# Nanobody binder against a stress-response A/B barrel protein

Target, Stress-response A/B barrel domain-containing protein (Chloroflexota): MIKHMVMFKRKADTSDATLQEIMDRLEGLYGEIRGLMGIRCYRSLPSDRPVVWTFLLDSTLADAEALREYIAHPKHVEVNEWMSPYLESRAVIDYEA

Starting nanobody, numbered sequentially along the chain: EVQLVESGGGLVQPGGSLRLSCAASGVTVSTQNIGWFRQAPGKGREFVATHLIVKGSYRTNYADSVKGRFTISRDNAGNSVYLQMNSLRAEDTAVYYCLFSPATPDKSVPPEFYWGQGTQVTVSS

Co-folded model of the target and the binder:
Amino acid sequence: MIKHMVMFKRKADTSDATLQEIMDRLEGLYGEIRGLMGIRCYRSLPSDRPVVWTFLLDSTLADAEALREYIAHPKHVEVNEWMSPYLESRAVIDYEA
Amino acid sequence: EVQLVESGGGLVQPGGSLRLSCAASGVTVSTQNIGWFRQAPGKGREFVATHLIVKGSYRTNYADSVKGRFTISRDNAGNSVYLQMNSLRAEDTAVYYCLFSPATPDKSVPPEFYWGQGTQVTVSS
Repeated sequence: MIKHMVMFKRKADTSDATLQEIMDRLEGLYGEIRGLMGIRCYRSLPSDRPVVWTFLLDSTLADAEALREYIAHPKHVEVNEWMSPYLESRAVIDYEA
Repeated sequence: EVQLVESGGGLVQPGGSLRLSCAASGVTVSTQNIGWFRQAPGKGREFVATHLIVKGSYRTNYADSVKGRFTISRDNAGNSVYLQMNSLRAEDTAVYYCLFSPATPDKSVPPEFYWGQGTQVTVSS
């Protein structure tokens, strides 16, 4: 299986309510895209050190074909396009697990 | 300890049928997302079928290569999962693995994937 892990950084003016809606919509893809075995969002913990990333998207795809289908899926594209104006940056790592 | 034991593999001619079984212990099938995966020699493990619990309902998905020929099912009372394979082809030759994963929305439960040891399916004339 493939882990598709994405760290997101919100724009400074993105509200906590909007951030929660982003995470809810991402998790709501579960059961809507074949080969998406799991999807969870986790907020960064508070820290005395500077926190660069806002939340982690932890998703699991059945195989490489499932990952390609997930990226191109209309429901994923819709969520991604809607949330992008609220986010400053992202970093992606994909690995086999 | 969670244990998954596949059975029902074997040698079959093209066009034939097999029924794979996955018996579970240490976990209750009714609380699990379930799947079948396969690995052909020299290839990566690939998705075959899933039967997911989504908001109290089942969602069933198949790889395009098996759709219409294979059927995944679960027997909650027997704590078992099945893959009915019909119209078998040479390209279906692989080791088949069942997969279990907790179907809980509770994020305090880590996402775990339990694999069986596999059963060999060989489709040859």

The structures and binding effects on this page are all computed estimates, and only experiments could confirm them.

## CDR2 at the G31 loop and the base of CDR3

The first mutant carried R59Y, in CDR2. Annotation for R59Y: predicted strongly affinity-reducing, so the starting design stayed the incumbent. R59 had hydrogen-bonded to the backbone of target G31 and formed a salt bridge with target E32. With Y59 the model gave no reliable pose, so the new contacts are unknown. One plausible reason is that a bulky aromatic ring fits this spot poorly where a slim, flexible chain had been.

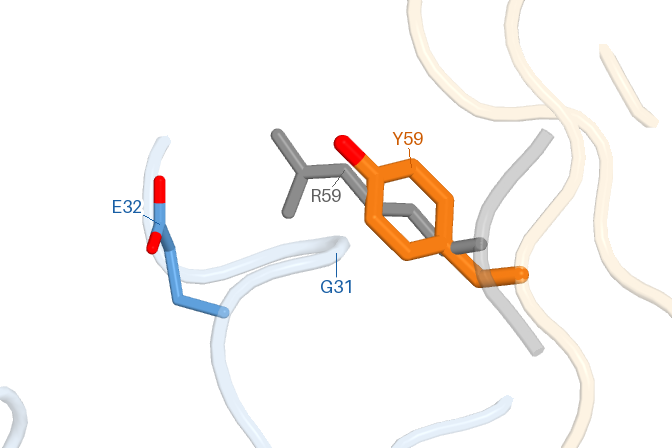
R59Y in close-up, with the old side chain in gray, the new one in orange and target residues G31 and E32 in blue. Each close-up shows one of several predicted models, with close polar atoms joined by dashes; the text counts only contacts that most of the models share.

The next mutant combined L99M and P111E, both in CDR3. It seems that L99M/P111E, when placed in the incumbent, is unfavorable to predicted binding, and neither mutation was kept. L99 had rested against target M1, while P111 made only slight contact with target R40. The prediction did not settle on a dependable pose for the pair, so the contacts cannot say which mutation did the harm, or how.

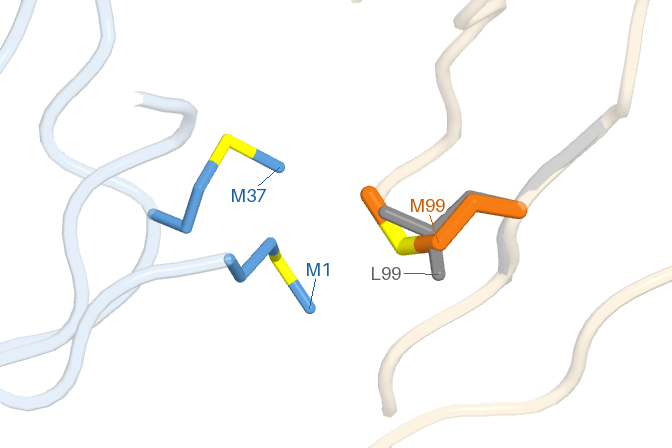
L99M laid onto the earlier design's pose, with target residues M1 and M37.

R59N came together with P105T, which lies in CDR3. Assessed R59N/P105T; the binder was predicted to outperform the incumbent, and both mutations were carried forward. N59 kept the side-chain hydrogen bond to the backbone of target G31 but gave up the salt bridge with E32. Position 105 had no lasting contact with the target before or after. A lost salt bridge does not explain a gain, so the contacts leave this result open, and the two mutations were not separated.

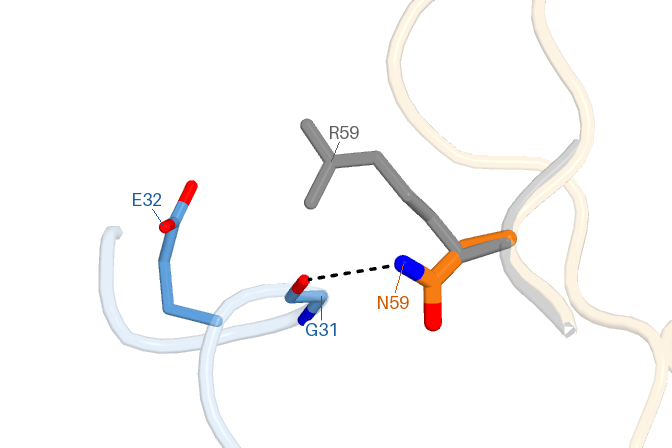
R59N in close-up, with target residues G31 and E32.

## The CDR3 tip and the CDR1 contact with Y30

A103D and T104N sit side by side at the tip of CDR3. Annotation for A103D/T104N: predicted affinity-enhancing, and the pair joined the incumbent. T104 had only grazed target R40. N104 lay against target Y30 and G38, its side chain hydrogen-bonded to the backbone of I39, and its own backbone hydrogen-bonded to R40. D103 added just a light touch on R40. Nearby, the backbone of D106 gained a hydrogen bond to R40, and K107 settled against the same residue. The likely reason is that asparagine's polar side chain can pair with an exposed strand backbone, though the two mutations arrived together.

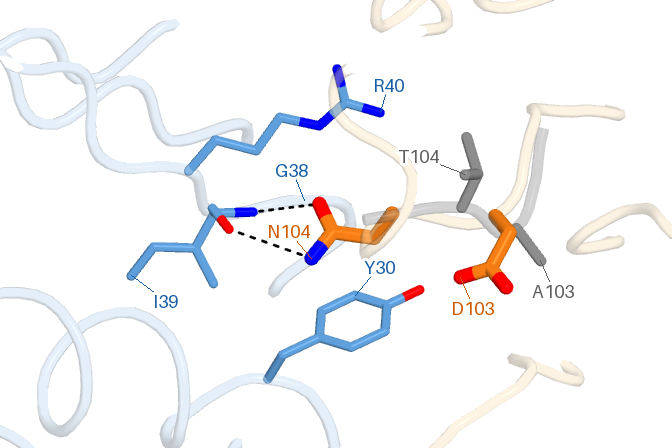
T104N and A103D, with the old binder laid onto the new pose and target residues Y30, G38, I39 and R40.

Another mutant joined N33I in CDR1 to T50Q in CDR2. It seems that N33I/T50Q, when placed in the incumbent, is unfavorable to predicted binding, so N33 and T50 remained. N33 had hydrogen-bonded to target Y30; I33 could only lie against it. T50 had rested on target M37, whereas Q50 left that methionine and hydrogen-bonded to the backbone of G35. The loss may reflect a polar contact and a hydrophobic one being given up together, but the shares of the two mutations are unknown.

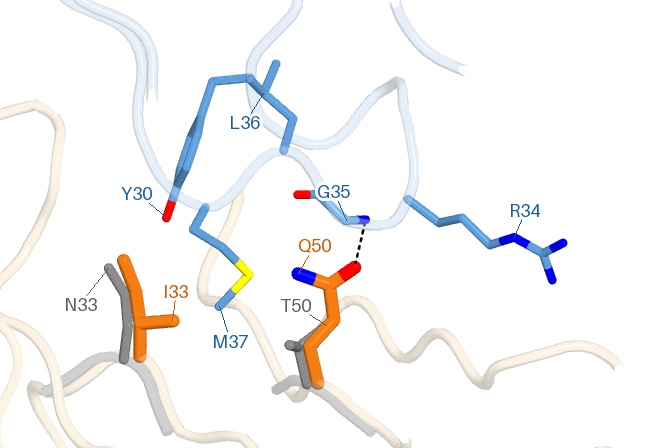
T50Q and N33I in close-up, with target residues Y30, R34, G35, L36 and M37.

N104F was a single mutation at the CDR3 tip. Assessed N104F; the binder was predicted to underperform the incumbent, which kept N104. The phenylalanine still covered target Y30 and G38, added contact with R40, and left the backbone hydrogen bond to R40 in place. It lost the side-chain hydrogen bond to the backbone of I39. Neighboring T105 moved onto Y30, while P111 came away from R40. Extra aromatic surface apparently did not make up for the missing polar contact.

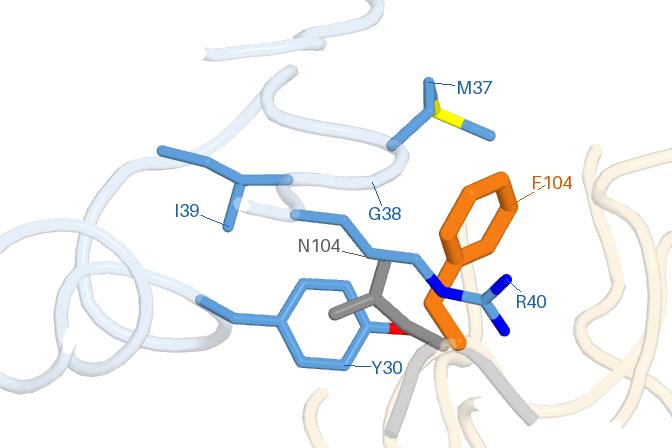
N104F in close-up, with target residues Y30, M37, G38, I39 and R40.

N33H changed CDR1 alone. Annotation for N33H: predicted strongly affinity-reducing, and N33 stayed. The asparagine's hydrogen bond to target Y30 was the contact at stake. Histidine is also polar, but it is larger and carries a ring, which may be hard to accommodate here. No trustworthy pose came out of the model, so that remains a guess.

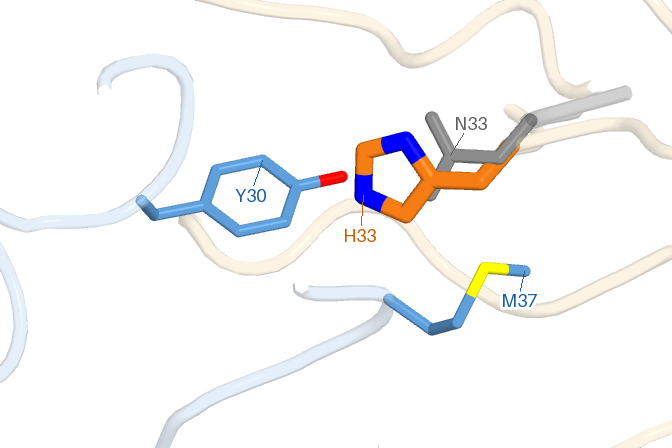
N33H in close-up, with target residues Y30 and M37.

## CDR3 between K3 and the G38–R40 strand

P111E returned to CDR3, this time without a partner. It seems that P111E, when placed in the incumbent, is favorable to predicted binding, and it was carried forward. P111 had rested on target R40. E111 instead formed a salt bridge with target K3 and a hydrogen bond to T60, while sitting near the like-charged D58. The gain probably comes from matching an acid to a lysine, at a cost in repulsion that looks tolerable. The same mutation had fared poorly beside L99M in the starting design, so its effect may depend on its surroundings.

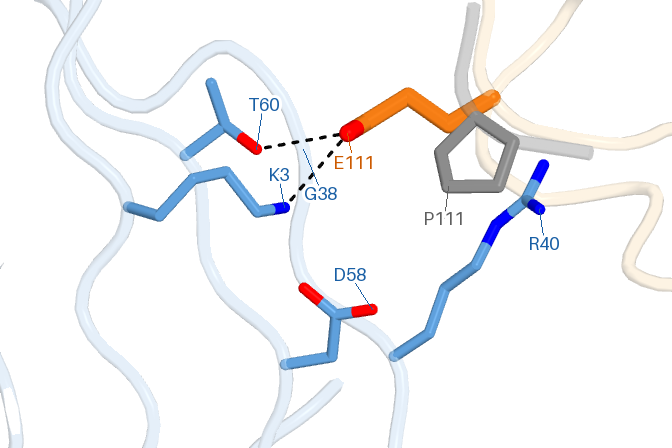
P111E in close-up, with target residues K3, G38, R40, D58 and T60.

N59R restored the original CDR2 arginine, and N104Y altered the CDR3 tip in the same mutant. Assessed N59R/N104Y; the binder was predicted to fall far short of the incumbent, and neither mutation was kept. R59 still lay against target G31 but did not recover a hydrogen bond to its backbone. Y104 spread over Y30, G38, I39 and R40 and kept its backbone hydrogen bond to R40, yet lost the side-chain bond to I39. K107 also came away from Y42. Losing polar contacts at both sites is a reasonable explanation, with the blame undivided.

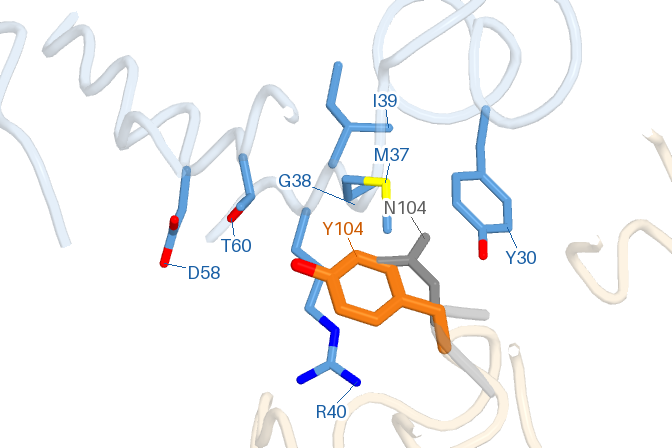
N104Y in close-up, with target residues Y30, M37, G38, I39, R40, D58 and T60.

N104T put the starting residue back at the CDR3 tip, now among the mutations already adopted. Annotation for N104T: predicted strongly affinity-reducing, so N104 stayed. T104 still touched target Y30 and G38 and held the backbone hydrogen bond to R40. The one listed contact it lacked was the side-chain hydrogen bond to the backbone of I39. Since nothing else changed, this comparison isolates asparagine's value in the incumbent, and that bond is the likeliest source.

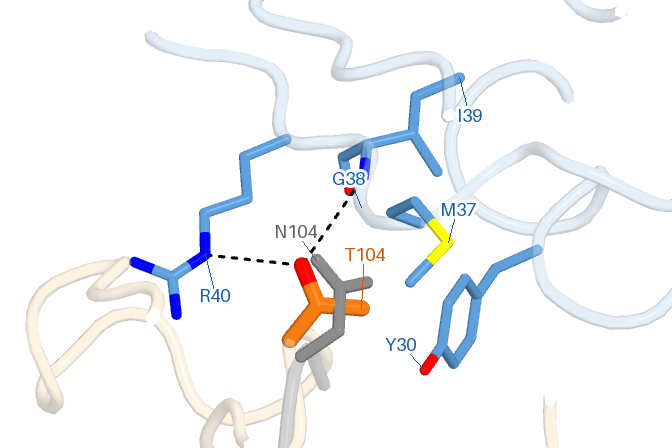
N104T in close-up, with target residues Y30, M37, G38, I39 and R40.

## The hydrophobic patch around M1 and M37

L52W, in CDR2, was paired with F113Q, in CDR3. It seems that L52W/F113Q, when placed in the incumbent, is highly unfavorable to predicted binding; both original residues remained. L52 had lain against target Y30, and F113 had covered M1, M37 and T60. The mutant had no pose worth reading. Exchanging a large aromatic side chain for polar glutamine beside two methionines is a plausible cause, but the added bulk of W52 could also have contributed.

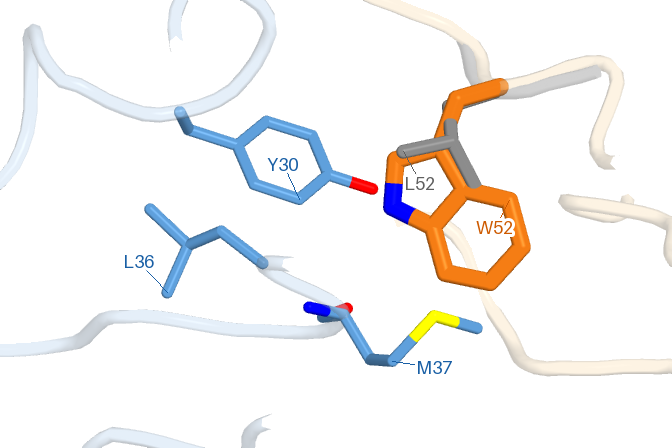
L52W laid onto the earlier design's pose, with target residues Y30, L36 and M37.

K107I and F113L both fell in CDR3. Assessed K107I/F113L; the binder was predicted to underperform the incumbent by a wide margin, and neither was kept. K107 had formed a salt bridge with target E27, hydrogen-bonded to the backbone of C41, and lain along R40 and Y42. F113 had filled the space over M1, M37 and T60. Uncharged isoleucine cannot form that salt bridge, which is the clearest likely loss. Leucine stays hydrophobic but gives up the aromatic ring. The model offered no firm pose, and the two effects cannot be separated.

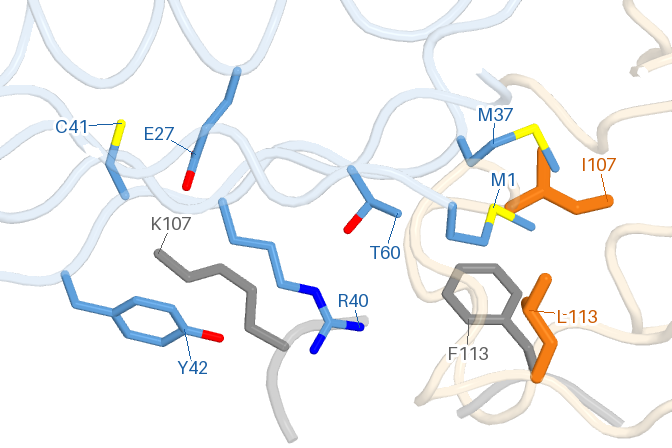
K107I and F113L laid onto the earlier design's pose, with target residues M1, E27, M37, R40, C41, Y42 and T60.

L99M came back, now with E112K, also in CDR3. Annotation for L99M/E112K: predicted affinity-enhancing, and both mutations entered the incumbent. L99 had rested on target M1; M99 made only light contact with M1 and M37. Position 112 had no lasting contact with the target either way. The binder's K67 no longer sat near the like-charged R34 of the target, a small relief at most. The contacts do not really explain the gain. They do show L99M and E111 coexisting in a design predicted to be better, unlike their first appearance together.

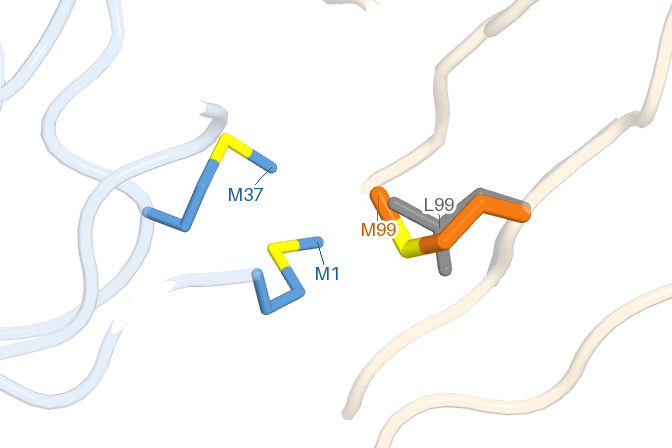
L99M in close-up, with target residues M1 and M37.

## K107 and the E27 to Y42 side

N104Y was next joined by K107R, both in CDR3. It seems that N104Y/K107R, when placed in the incumbent, is unfavorable to predicted binding, so N104 and K107 remained. This time Y104 kept the side-chain hydrogen bond to the backbone of target I39, along with broad contact over Y30, G38, I39 and R40. R107 preserved the salt bridge with E27 and the hydrogen bond to the backbone of C41, but no longer lay against R40 and Y42. Its charge now sat close to that of R40, a likely penalty. Farther off, F37 lost M37 and N59 lost its packing against G31.

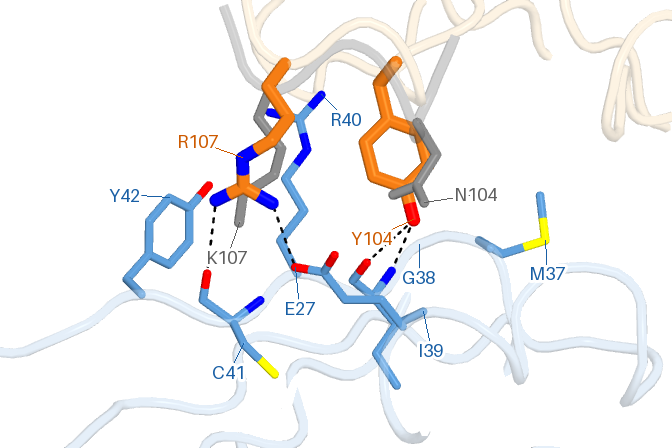
N104Y and K107R in close-up, with target residues E27, M37, G38, I39, R40, C41 and Y42.

I53M, in CDR2, accompanied K107Y, in CDR3. Assessed I53M/K107Y; the binder was predicted to underperform the incumbent, which was left unchanged. Position 53 only brushed target Y30 in both designs. Y107 kept its contacts with R40 and Y42 and its hydrogen bond to the backbone of C41, but met E27 through a hydrogen bond rather than a salt bridge. Replacing a charged partner for E27 with a neutral one probably weakened the pairing, although I53M was not tested apart.

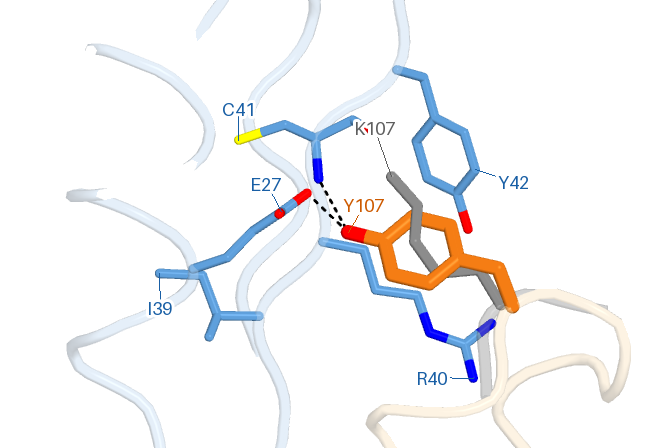
K107Y in close-up, with target residues E27, I39, R40, C41 and Y42.

## CDR1, CDR2 and CDR3 around Y30 and M37

T50I, in CDR2, was combined with P110W, in CDR3. Annotation for T50I/P110W: predicted strongly affinity-reducing, and neither was carried forward. I50 still rested on target M37, as T50 had. P110 had made slight contact with R40, and W110 made none that lasted. These small differences do not account for so large a predicted drop.

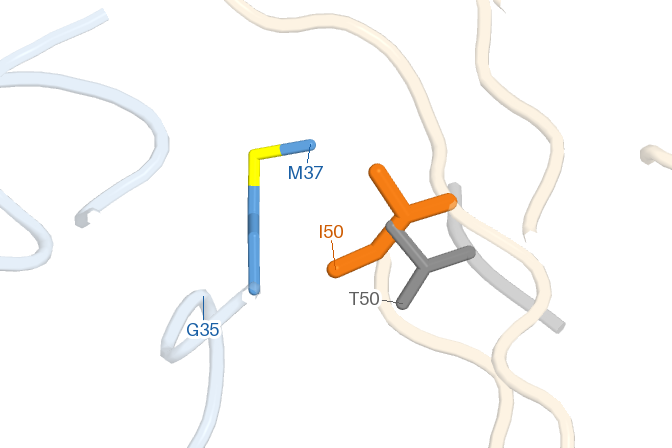
T50I in close-up, with target residues G35 and M37.

N33T in CDR1 came with D103N in CDR3. It seems that N33T/D103N, when placed in the incumbent, is highly unfavorable to predicted binding, so both positions stayed as they were. N33 had hydrogen-bonded to target Y30, while D103 had only a marginal contact with R40. Threonine is polar but shorter than asparagine and may not reach Y30 as well. The mutant's pose was too uncertain to check this, and D103N may have played a part.

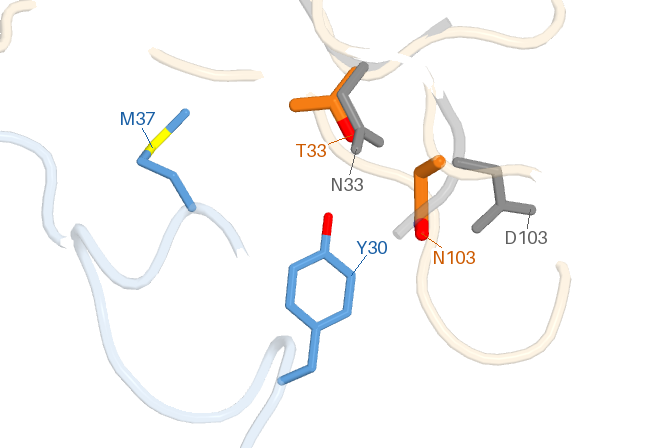
N33T and D103N laid onto the earlier design's pose, with target residues Y30 and M37.

L52G and V54L both altered CDR2. Assessed L52G/V54L; the binder was predicted to underperform the incumbent, and L52 and V54 were retained. G52 lost the contact that L52 had made with target Y30. L54 still touched G31 but no longer reached Y30, where V54 had met both. N59 also lost its packing against G31, and K67 moved back near R34. Reduced hydrophobic cover over the Y30 ring is the likely reason.

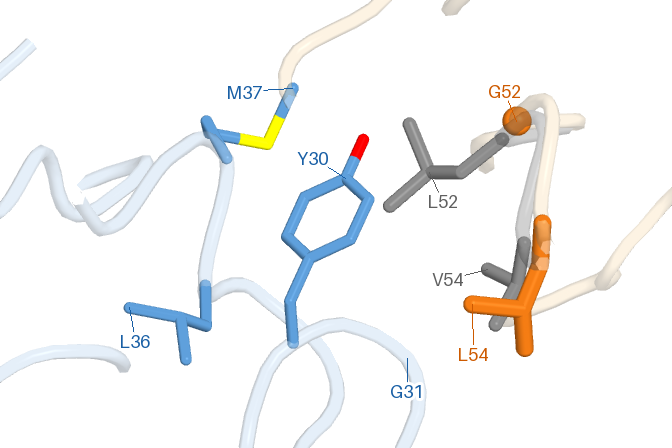
V54L and L52G in close-up, with target residues Y30, G31, L36 and M37.

N104L and E111Y changed two CDR3 positions at once. It was annotated N104L/E111Y: predicted affinity-reducing, with N104 and E111 kept. L104 made only faint contact with target M37, G38 and R40, and lost both the side-chain hydrogen bond to I39's backbone and its own backbone bond to R40. Y111 gave up the salt bridge with K3, though it kept T60 and gained hydrogen bonds to the backbones of G38 and D58. V54, N59 and K107 each lost a contact as well. Leucine's inability to form side-chain hydrogen bonds probably mattered, and Y111's new bonds did not offset the combined losses.

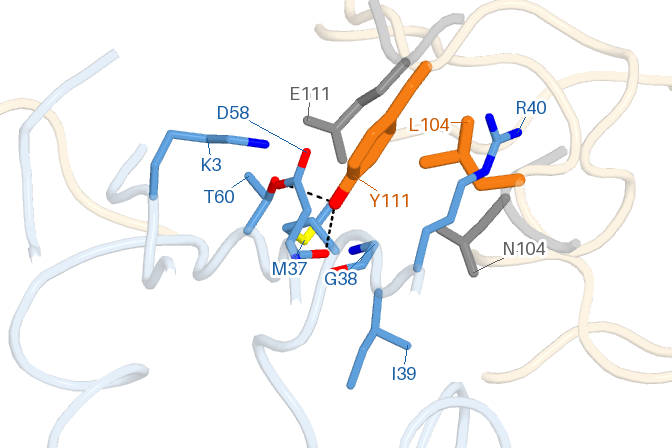
E111Y and N104L in close-up, with target residues K3, M37, G38, I39, R40, D58 and T60.

## The final design

The last incumbent is the best design overall, and it is predicted to bind far better than the start. It carries R59N, L99M, A103D, T104N, P105T, P111E and E112K.

Final nanobody: EVQLVESGGGLVQPGGSLRLSCAASGVTVSTQNIGWFRQAPGKGREFVATHLIVKGSYNTNYADSVKGRFTISRDNAGNSVYLQMNSLRAEDTAVYYCMFSPDNTDKSVPEKFYWGQGTQVTVSS

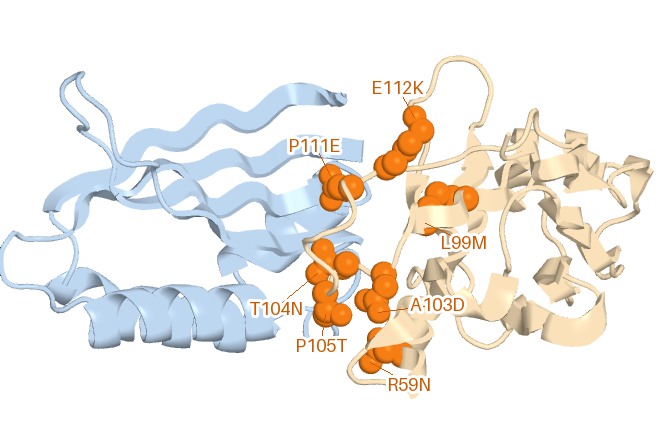
The whole final complex, with the target in pale blue, the binder in pale orange and the side chains that differ from the start as orange spheres.

## What this target wants from a binder

The predictions favor a CDR3 that runs along the target's G38–C41 strand and pairs with its backbone. Position 104 is the best-supported case: asparagine beat threonine and phenylalanine in single swaps, and mutants with tyrosine or leucine there also fell short, though alongside other mutations. Position 107 favors lysine, which reaches E27 while lying along R40 and Y42; arginine, tyrosine and isoleucine all appeared in weaker mutants, never alone. Position 111 favors an acid facing K3, with the caveat that P111E failed in its first setting.

Around target Y30, the predictions favor a polar asparagine at position 33, with histidine the only replacement judged by itself. L52 and V54 supply hydrophobic cover for the same ring. Position 59 favors a small polar side chain at G31 over tyrosine, although the gain from asparagine came with P105T. Against M1 and M37, an aromatic F113 looks worth keeping, on evidence from paired mutations only.

What to avoid, on these predictions, is trading a specific polar contact for extra surface, removing the positive charge opposite E27, or putting a polar side chain against the methionines. The benefits seen with L99M, E112K and P105T have no clear explanation in the contacts and are best not turned into rules.